Designing a nanobody against a Megasphaera ribosomal protein S18-alanine N-acetyltransferase

Target sequence: MSVTIRRAVLQDLPDIIAIEEASFSSPWSHQSLRAEFDNRVARYYVLEGDDGTVAAYADLWLIADEGQLANIAVHPSARGLGYGETLLRTAMEALFHDGCRSVFLEVRLSNAAAIALYEKLGYEKTAIRKGYYSQPVEDAYIMNCTKENYRWLSHLL

Starting nanobody: QVQLQESGGGLVQAGGSLRLSCAASGSTDNIYVMGWYRQAPGKQRELVAAIINEIRIYYANSVKGRFTISRDNAANTVYLQMNSLKPEDTAVYYCNVIIREPGKSPSDYWGQGTQVTVSS

Here is the predicted structure of the unmutated complex.
């Protein structure tokens, strides 16, 4: 009944690759996913279900006081259980505790489900970056969530 | 690949000024960060100042009000103006450039470093 969210370790790489390949038509290469373990600014997280299966991962960067959501994915078989929100909240709150003042992300204009999640957490659209994505070519929203705008679950109660 | 050319280090007396420059050339599309780190003997490398996402400027608390970072976008060159220098500013200063492209891990580039020595 409980999930565990923890920093990823290299042993998680096969599971991270599997989630990435199941989630995206243009996944990050295995080399890029591996390289994030050596990325000095990266914060890699996994979510484990009760059975110890890795069901989601998130990759965030922190440079000075500025955060970036580089990637987040939930395995398609585990969607609809709130894992994406739980994982993202845990990762963002860790950044805010470490002195992060705001977190940026890019998202396809067409990704209504992700945009709705981000707006629920306190993200706002700040710009459009034309032609940012490929396969297919699509613009990106640039969204930002400041620590002040972040909608903590504890504050909603 | 990105090549970084640093200049401007040297020896200066306390209270003096120096200006560091770092020119980035090569595959410089999509620069995400341009900044300066420093490393004093026996200490870890620390972030001094950075321009992030072309719009956010960060300074370490120890240099606020004394150092100014700026960028010439046409030349892909970042500058660090260092005023009111103190002996504790003595370090090797490193230029750092980070490139972000969609779907890839960021590419992290470092200069070879330039010595700044502040004598009392």
């Amino acid at each position: 009944m409980s999930v565990t969210i923890r920093r990823a370790v290299l042993q998680d790489l096969p599971d991270i690759i599997a989630i990435e390949e199941a989630s995206f038509s243009s996944p990050w290469s295995h080399q890029s996913l591996r390289a994030e373990f050596d990325n000095r600014v990266a914060r890699y997280y996994v979510l484990e279900g009760d059975d110890g299966t890795v069901a989601a991962y998130a990759d965030l960067w922190l440079i000075a006081d500025e955060g970036q959501l580089a990637n987040i994915a939930v395995h398609p078989s585990a969607r609809g259980l709130g894992y994406g929100e739980t994982l993202l909240r845990t990762a963002m709150e860790a950044l805010f505790h470490d002195g992060c003042r705001s977190v940026f992300l890019e998202v396809r204009l067409s990704n209504a489900a992700a945009i709705a999640l981000y707006e629920k957490l306190g993200y706002e659209k700040t710009a459009i970056r034309k032609g940012y994505y490929s396969q297919p070519v699509e613009d990106a929203y640039i969204m930002n969530c400041t620590k002040e705008n972040y909608r903590w679950l504890s504050h909603l109660l | 690949q990105v090549q970084l050319q640093e200049s401007g280090g040297g020896l200066v007396q306390a209270g003096g000024s120096l200006r560091l420059s770092c020119a980035a050339s090569g595959s410089t599309d999509n620069i995400y960060v341009m900044g300066w780190y420093r490393q004093a003997p026996g200490k870890q490398r620390e972030l001094v100042a950075a321009i992030i996402n072309e719009i956010r400027i960060y300074y370490a608390n120890s240099v606020k009000g004394r150092f100014t970072i700026s960028r010439d976008n046409a030349a892909n060159t970042v500058y660090l103006q260092m005023n009111s220098l103190k002996p504790e500013d003595t370090a090797v200063y490193y230029c750092n450039v980070i490139i972000r492209e969609p779907g890839k891990s960021p590419s992290d580039y470092w200069g070879q470093g330039t010595q700044v020595t502040v004598s009392s």

The site on this acetyltransferase spans strand residues W61, I63, E66, Q68 and E106, helical S32 and E36, and loops carrying R40, A64 and Y132. The nanobody meets it with all three CDRs and some framework residues. Numbering runs sequentially along each chain, not by an antibody scheme.

All structures and binding effects here come from computation, not measurement. Each mutant is made from, and compared with, the template: the best design so far. Substitutions are always in the nanobody.

1. Consider I98Q+S105Q, both in CDR3. Predicted affinity falls sharply. In the template, I98 only grazes target R40 and I63, while S105 rests against target S32 and E36 and hydrogen bonds to E36. The mutant cannot be placed reliably on the target. Glutamine may be too long for serine's spot, but either substitution could be responsible.

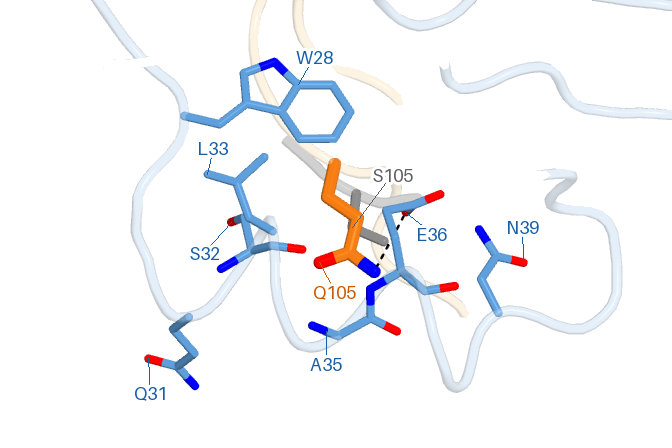
S105Q near target S32 and E36, with the old side chain gray, the new one orange and target residues blue. In every panel, a dashed line is a polar contact in that particular model; the text follows the consensus of the predictions, so the two can differ.

2. The R56I+S105E mutant's computed affinity is far lower. CDR2's R56 forms a salt bridge with target E66, which isoleucine cannot do, and glutamate at 105 would bring negative charge toward target E36. No trustworthy complex emerges, and the two effects cannot be separated.

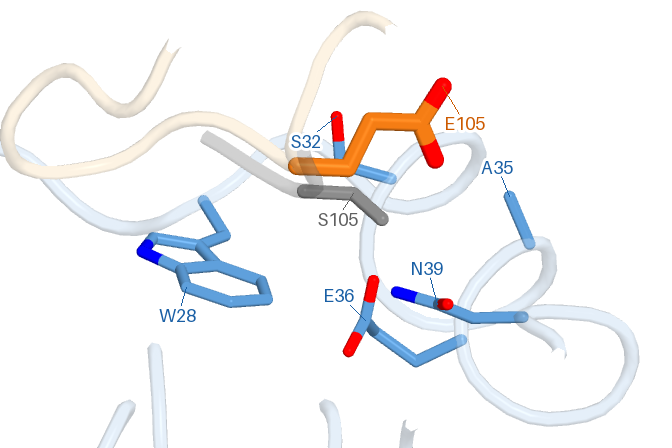
S105E near target S32 and E36.

3. With Y58V, predicted engagement of the target wanes. Both tyrosine and valine at this CDR2 position lie against target A64, and contacts elsewhere shift in both directions. The broad ring may cover the target loop better, though the contacts do not settle this.

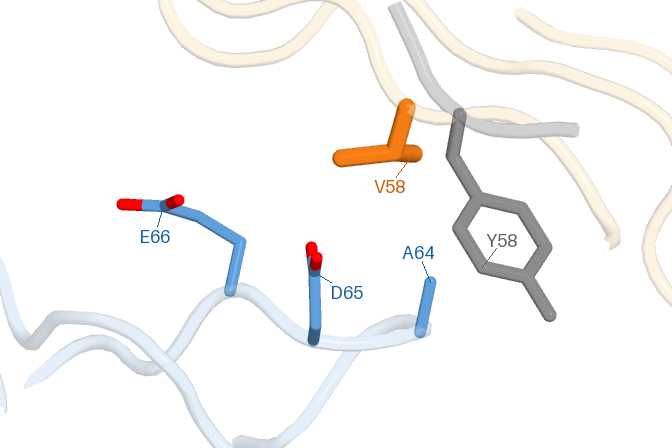
Y58V beside target A64, D65 and E66.

4. Consider R100L, in CDR3. Modelled affinity drops steeply. Arginine lies along target W61 and Q68 and pairs its charge with target E106. Leucine is shorter and uncharged, and the mutant finds no convincing binding position, suggesting that arginine's reach and charge anchor the loop.

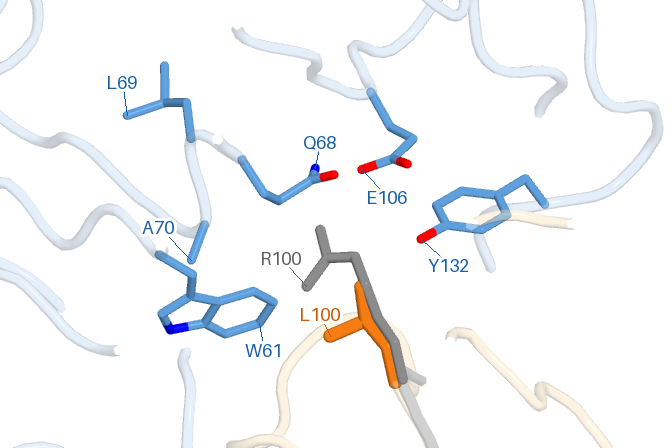
R100L near target W61, Q68 and E106.

5. The G103R mutant's expected affinity is higher. Glycine at this CDR3 position only skims target W28. Arginine forms a salt bridge with target E20, packs against target F24 and W28, and hydrogen bonds to the backbone of target S26. An acid flanked by aromatic rings plausibly suits its charged tip and long stem. This mutant becomes the template.

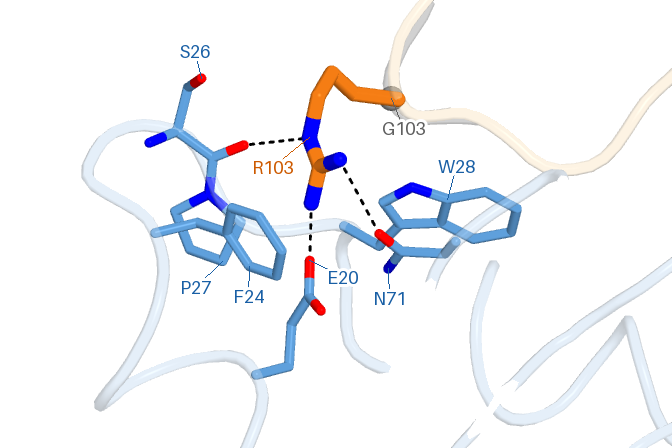
G103R among target E20, F24, S26 and W28.

6. With R56G, predicted engagement stays about the same. Arginine here bridges to target D65 and E66 but also sits near the positive target R101, whereas glycine hardly reaches E66. Losing attraction and repulsion together may roughly cancel. The template keeps R56.

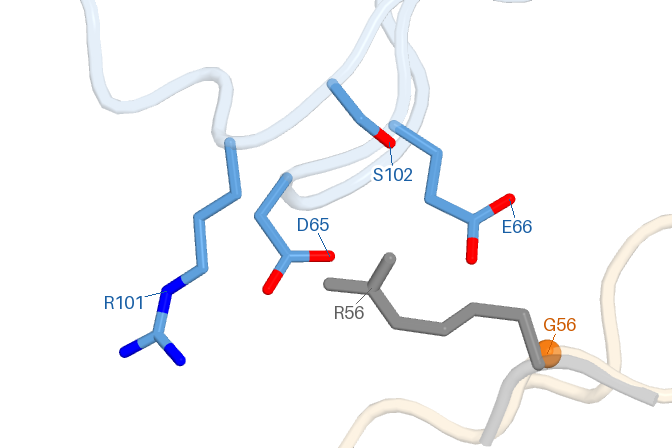
R56G near target D65, E66 and R101.

7. Consider I99V, in CDR3. Computed affinity rises. Neither side chain keeps steady contact with the target, so the contacts do not explain the gain, although an effect on loop shape is possible. V99 joins the template.

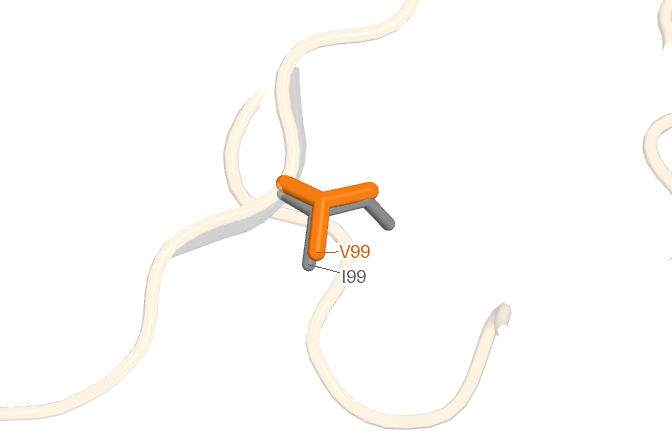
I99V, with no target residue close enough to be drawn.

8. The K104Q+D108E mutant's predicted affinity is higher. In CDR3, glutamine at 104 brushes target W28, S32 and W61, just as lysine does. The longer acid at 108 keeps the salt bridge to target R40, while the nanobody's N96 loses its hydrogen bond to that arginine. No new contact accounts for the gain, and neither substitution can take the credit alone. Both are carried forward.

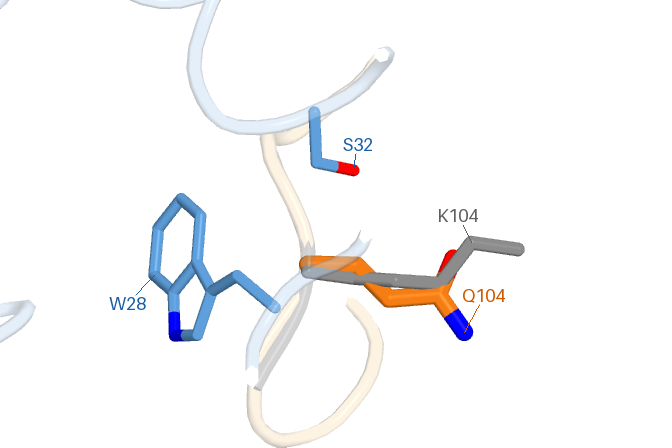
K104Q beside target W28 and S32.

9. With N96A, modelled engagement weakens greatly. N96, at the base of CDR3, now only grazes target R40, and alanine makes no lasting contact. The nanobody's W110 also loses its packing on that arginine. Asparagine may help organize this corner, since its direct contact seems too slight to explain the loss.

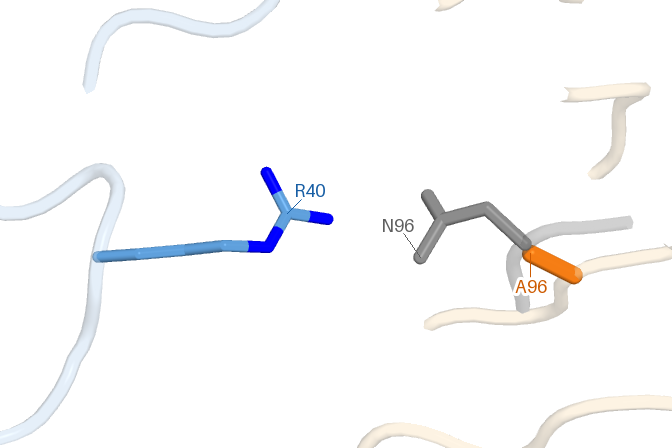
N96A near target R40.

10. Consider R56A. Predicted affinity is lowered. In this template, arginine packs against target E66 and F104 and forms a salt bridge to E66; alanine retains only the E66 packing. Since glycine is tolerated in mutant 6, the value of R56 may depend on how the particular template seats it.

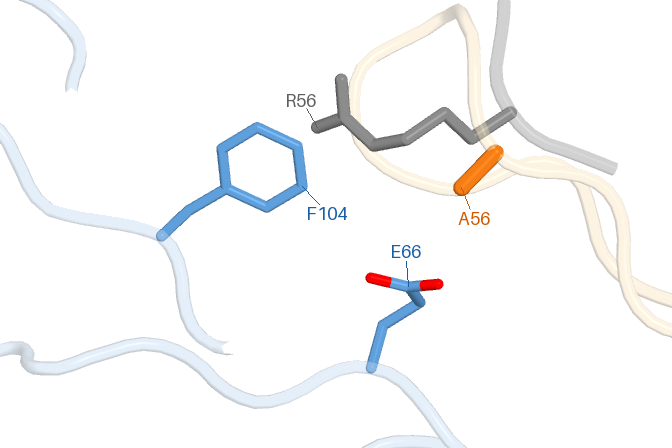
R56A beside target E66 and F104.

11. The E108N mutant's expected affinity is much lower. Neutral asparagine loses the salt bridge to target R40, and the nanobody's framework Y37 loses its hydrogen bond to the same residue. Both aspartate and glutamate make the bridge, so negative charge is probably what this position needs.

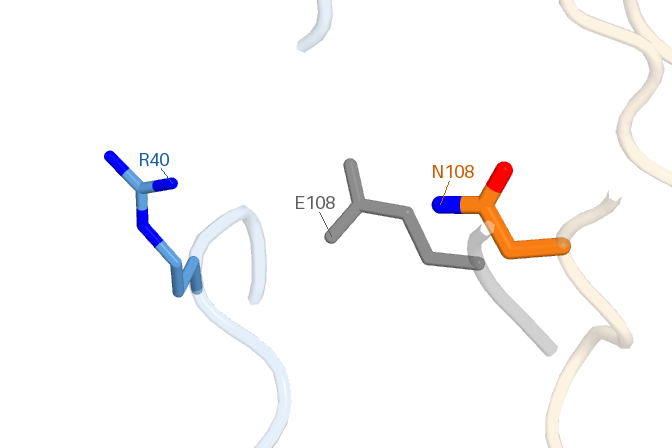
E108N near target R40.

12. With P106R, computed engagement declines sharply. This CDR3 proline rests on target W61. Arginine keeps that contact and adds packing and a hydrogen bond with target N39, but brings positive charge close to target R40. Repulsion, perhaps with the loss of proline's rigidity, appears to outweigh the additions.

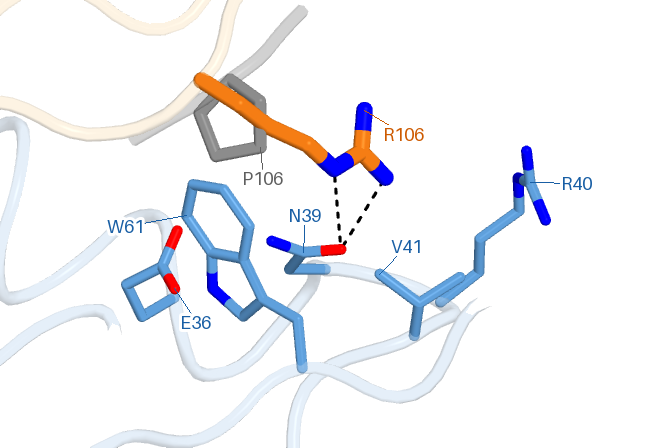
P106R among target N39, R40 and W61.

13. Consider Y32S, in CDR1. Predicted affinity falls a long way. Tyrosine covers target W61 and I63, while serine merely approaches target Q68. The nanobody's V33 and R100 also lose their packing on I63 and W61, respectively. This hydrophobic patch seems to need a large side chain over it.

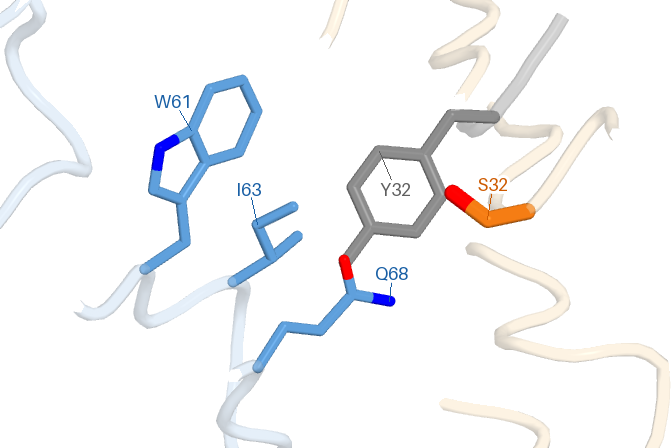
Y32S near target W61, I63 and Q68.

14. The R103Y mutant's modelled affinity is far lower. Tyrosine packs on target S26 and Y133 and hydrogen bonds to target R108 and the S134 backbone. However, it gives up arginine's salt bridge to target E20 and its packing on F24 and W28. Bulk and alternative hydrogen bonds apparently cannot replace that fit.

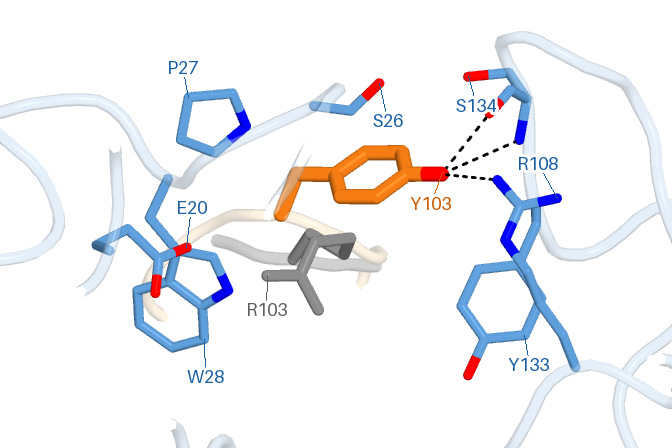
R103Y among target E20, W28, R108 and Y133.

15. With Q104N+S105T, predicted engagement drops markedly. N104 gains a hydrogen bond to target S32. T105 packs against target W28, S32 and E36, but lacks serine's side-chain hydrogen bond to E36 and backbone hydrogen bond to S32. The extra methyl group may unseat the loop, though neither substitution is tested alone.

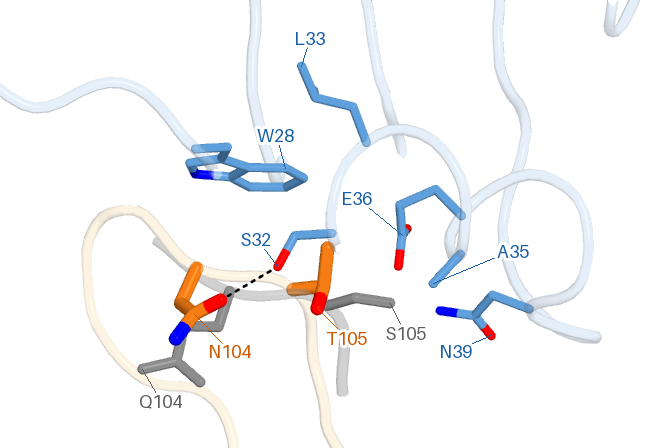
Q104N+S105T near target W28, S32 and E36.

The best design is mutant 8, which carries I99V+G103R+K104Q+D108E. Its interface is modelled with confidence, and it is predicted to bind far better than the starting nanobody.

Final nanobody: QVQLQESGGGLVQAGGSLRLSCAASGSTDNIYVMGWYRQAPGKQRELVAAIINEIRIYYANSVKGRFTISRDNAANTVYLQMNSLKPEDTAVYYCNVIVREPRQSPSEYWGQGTQVTVSS

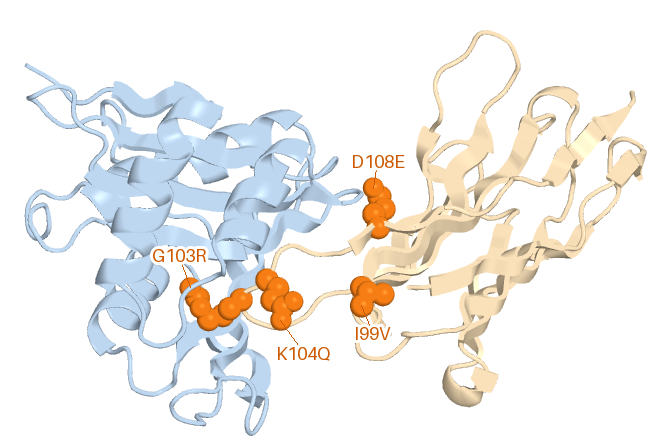
The final complex, with the target pale blue, the nanobody pale orange and side chains that differ from the start as orange spheres.

For this target, the predictions favor a CDR3 with precisely placed charges: arginine at 100 for target E106 and W61, arginine at 103 for target E20 and its aromatic neighbors, and an acid at 108 for target R40. They also favor tyrosines at nanobody positions 32 and 58, covering target W61/I63 and A64, along with N96 and P106. Serine is the safest choice at 105, although every replacement comes with a second substitution. R56 is worth keeping, but its contribution varies with the template. V99 and the Q104+E108 pair are favored for reasons the contacts leave open.

The predictions argue against removing the three CDR3 charges, shrinking either tyrosine, or placing positive charge beside target R40. They also caution against trading a well-placed salt bridge for new hydrogen bonds.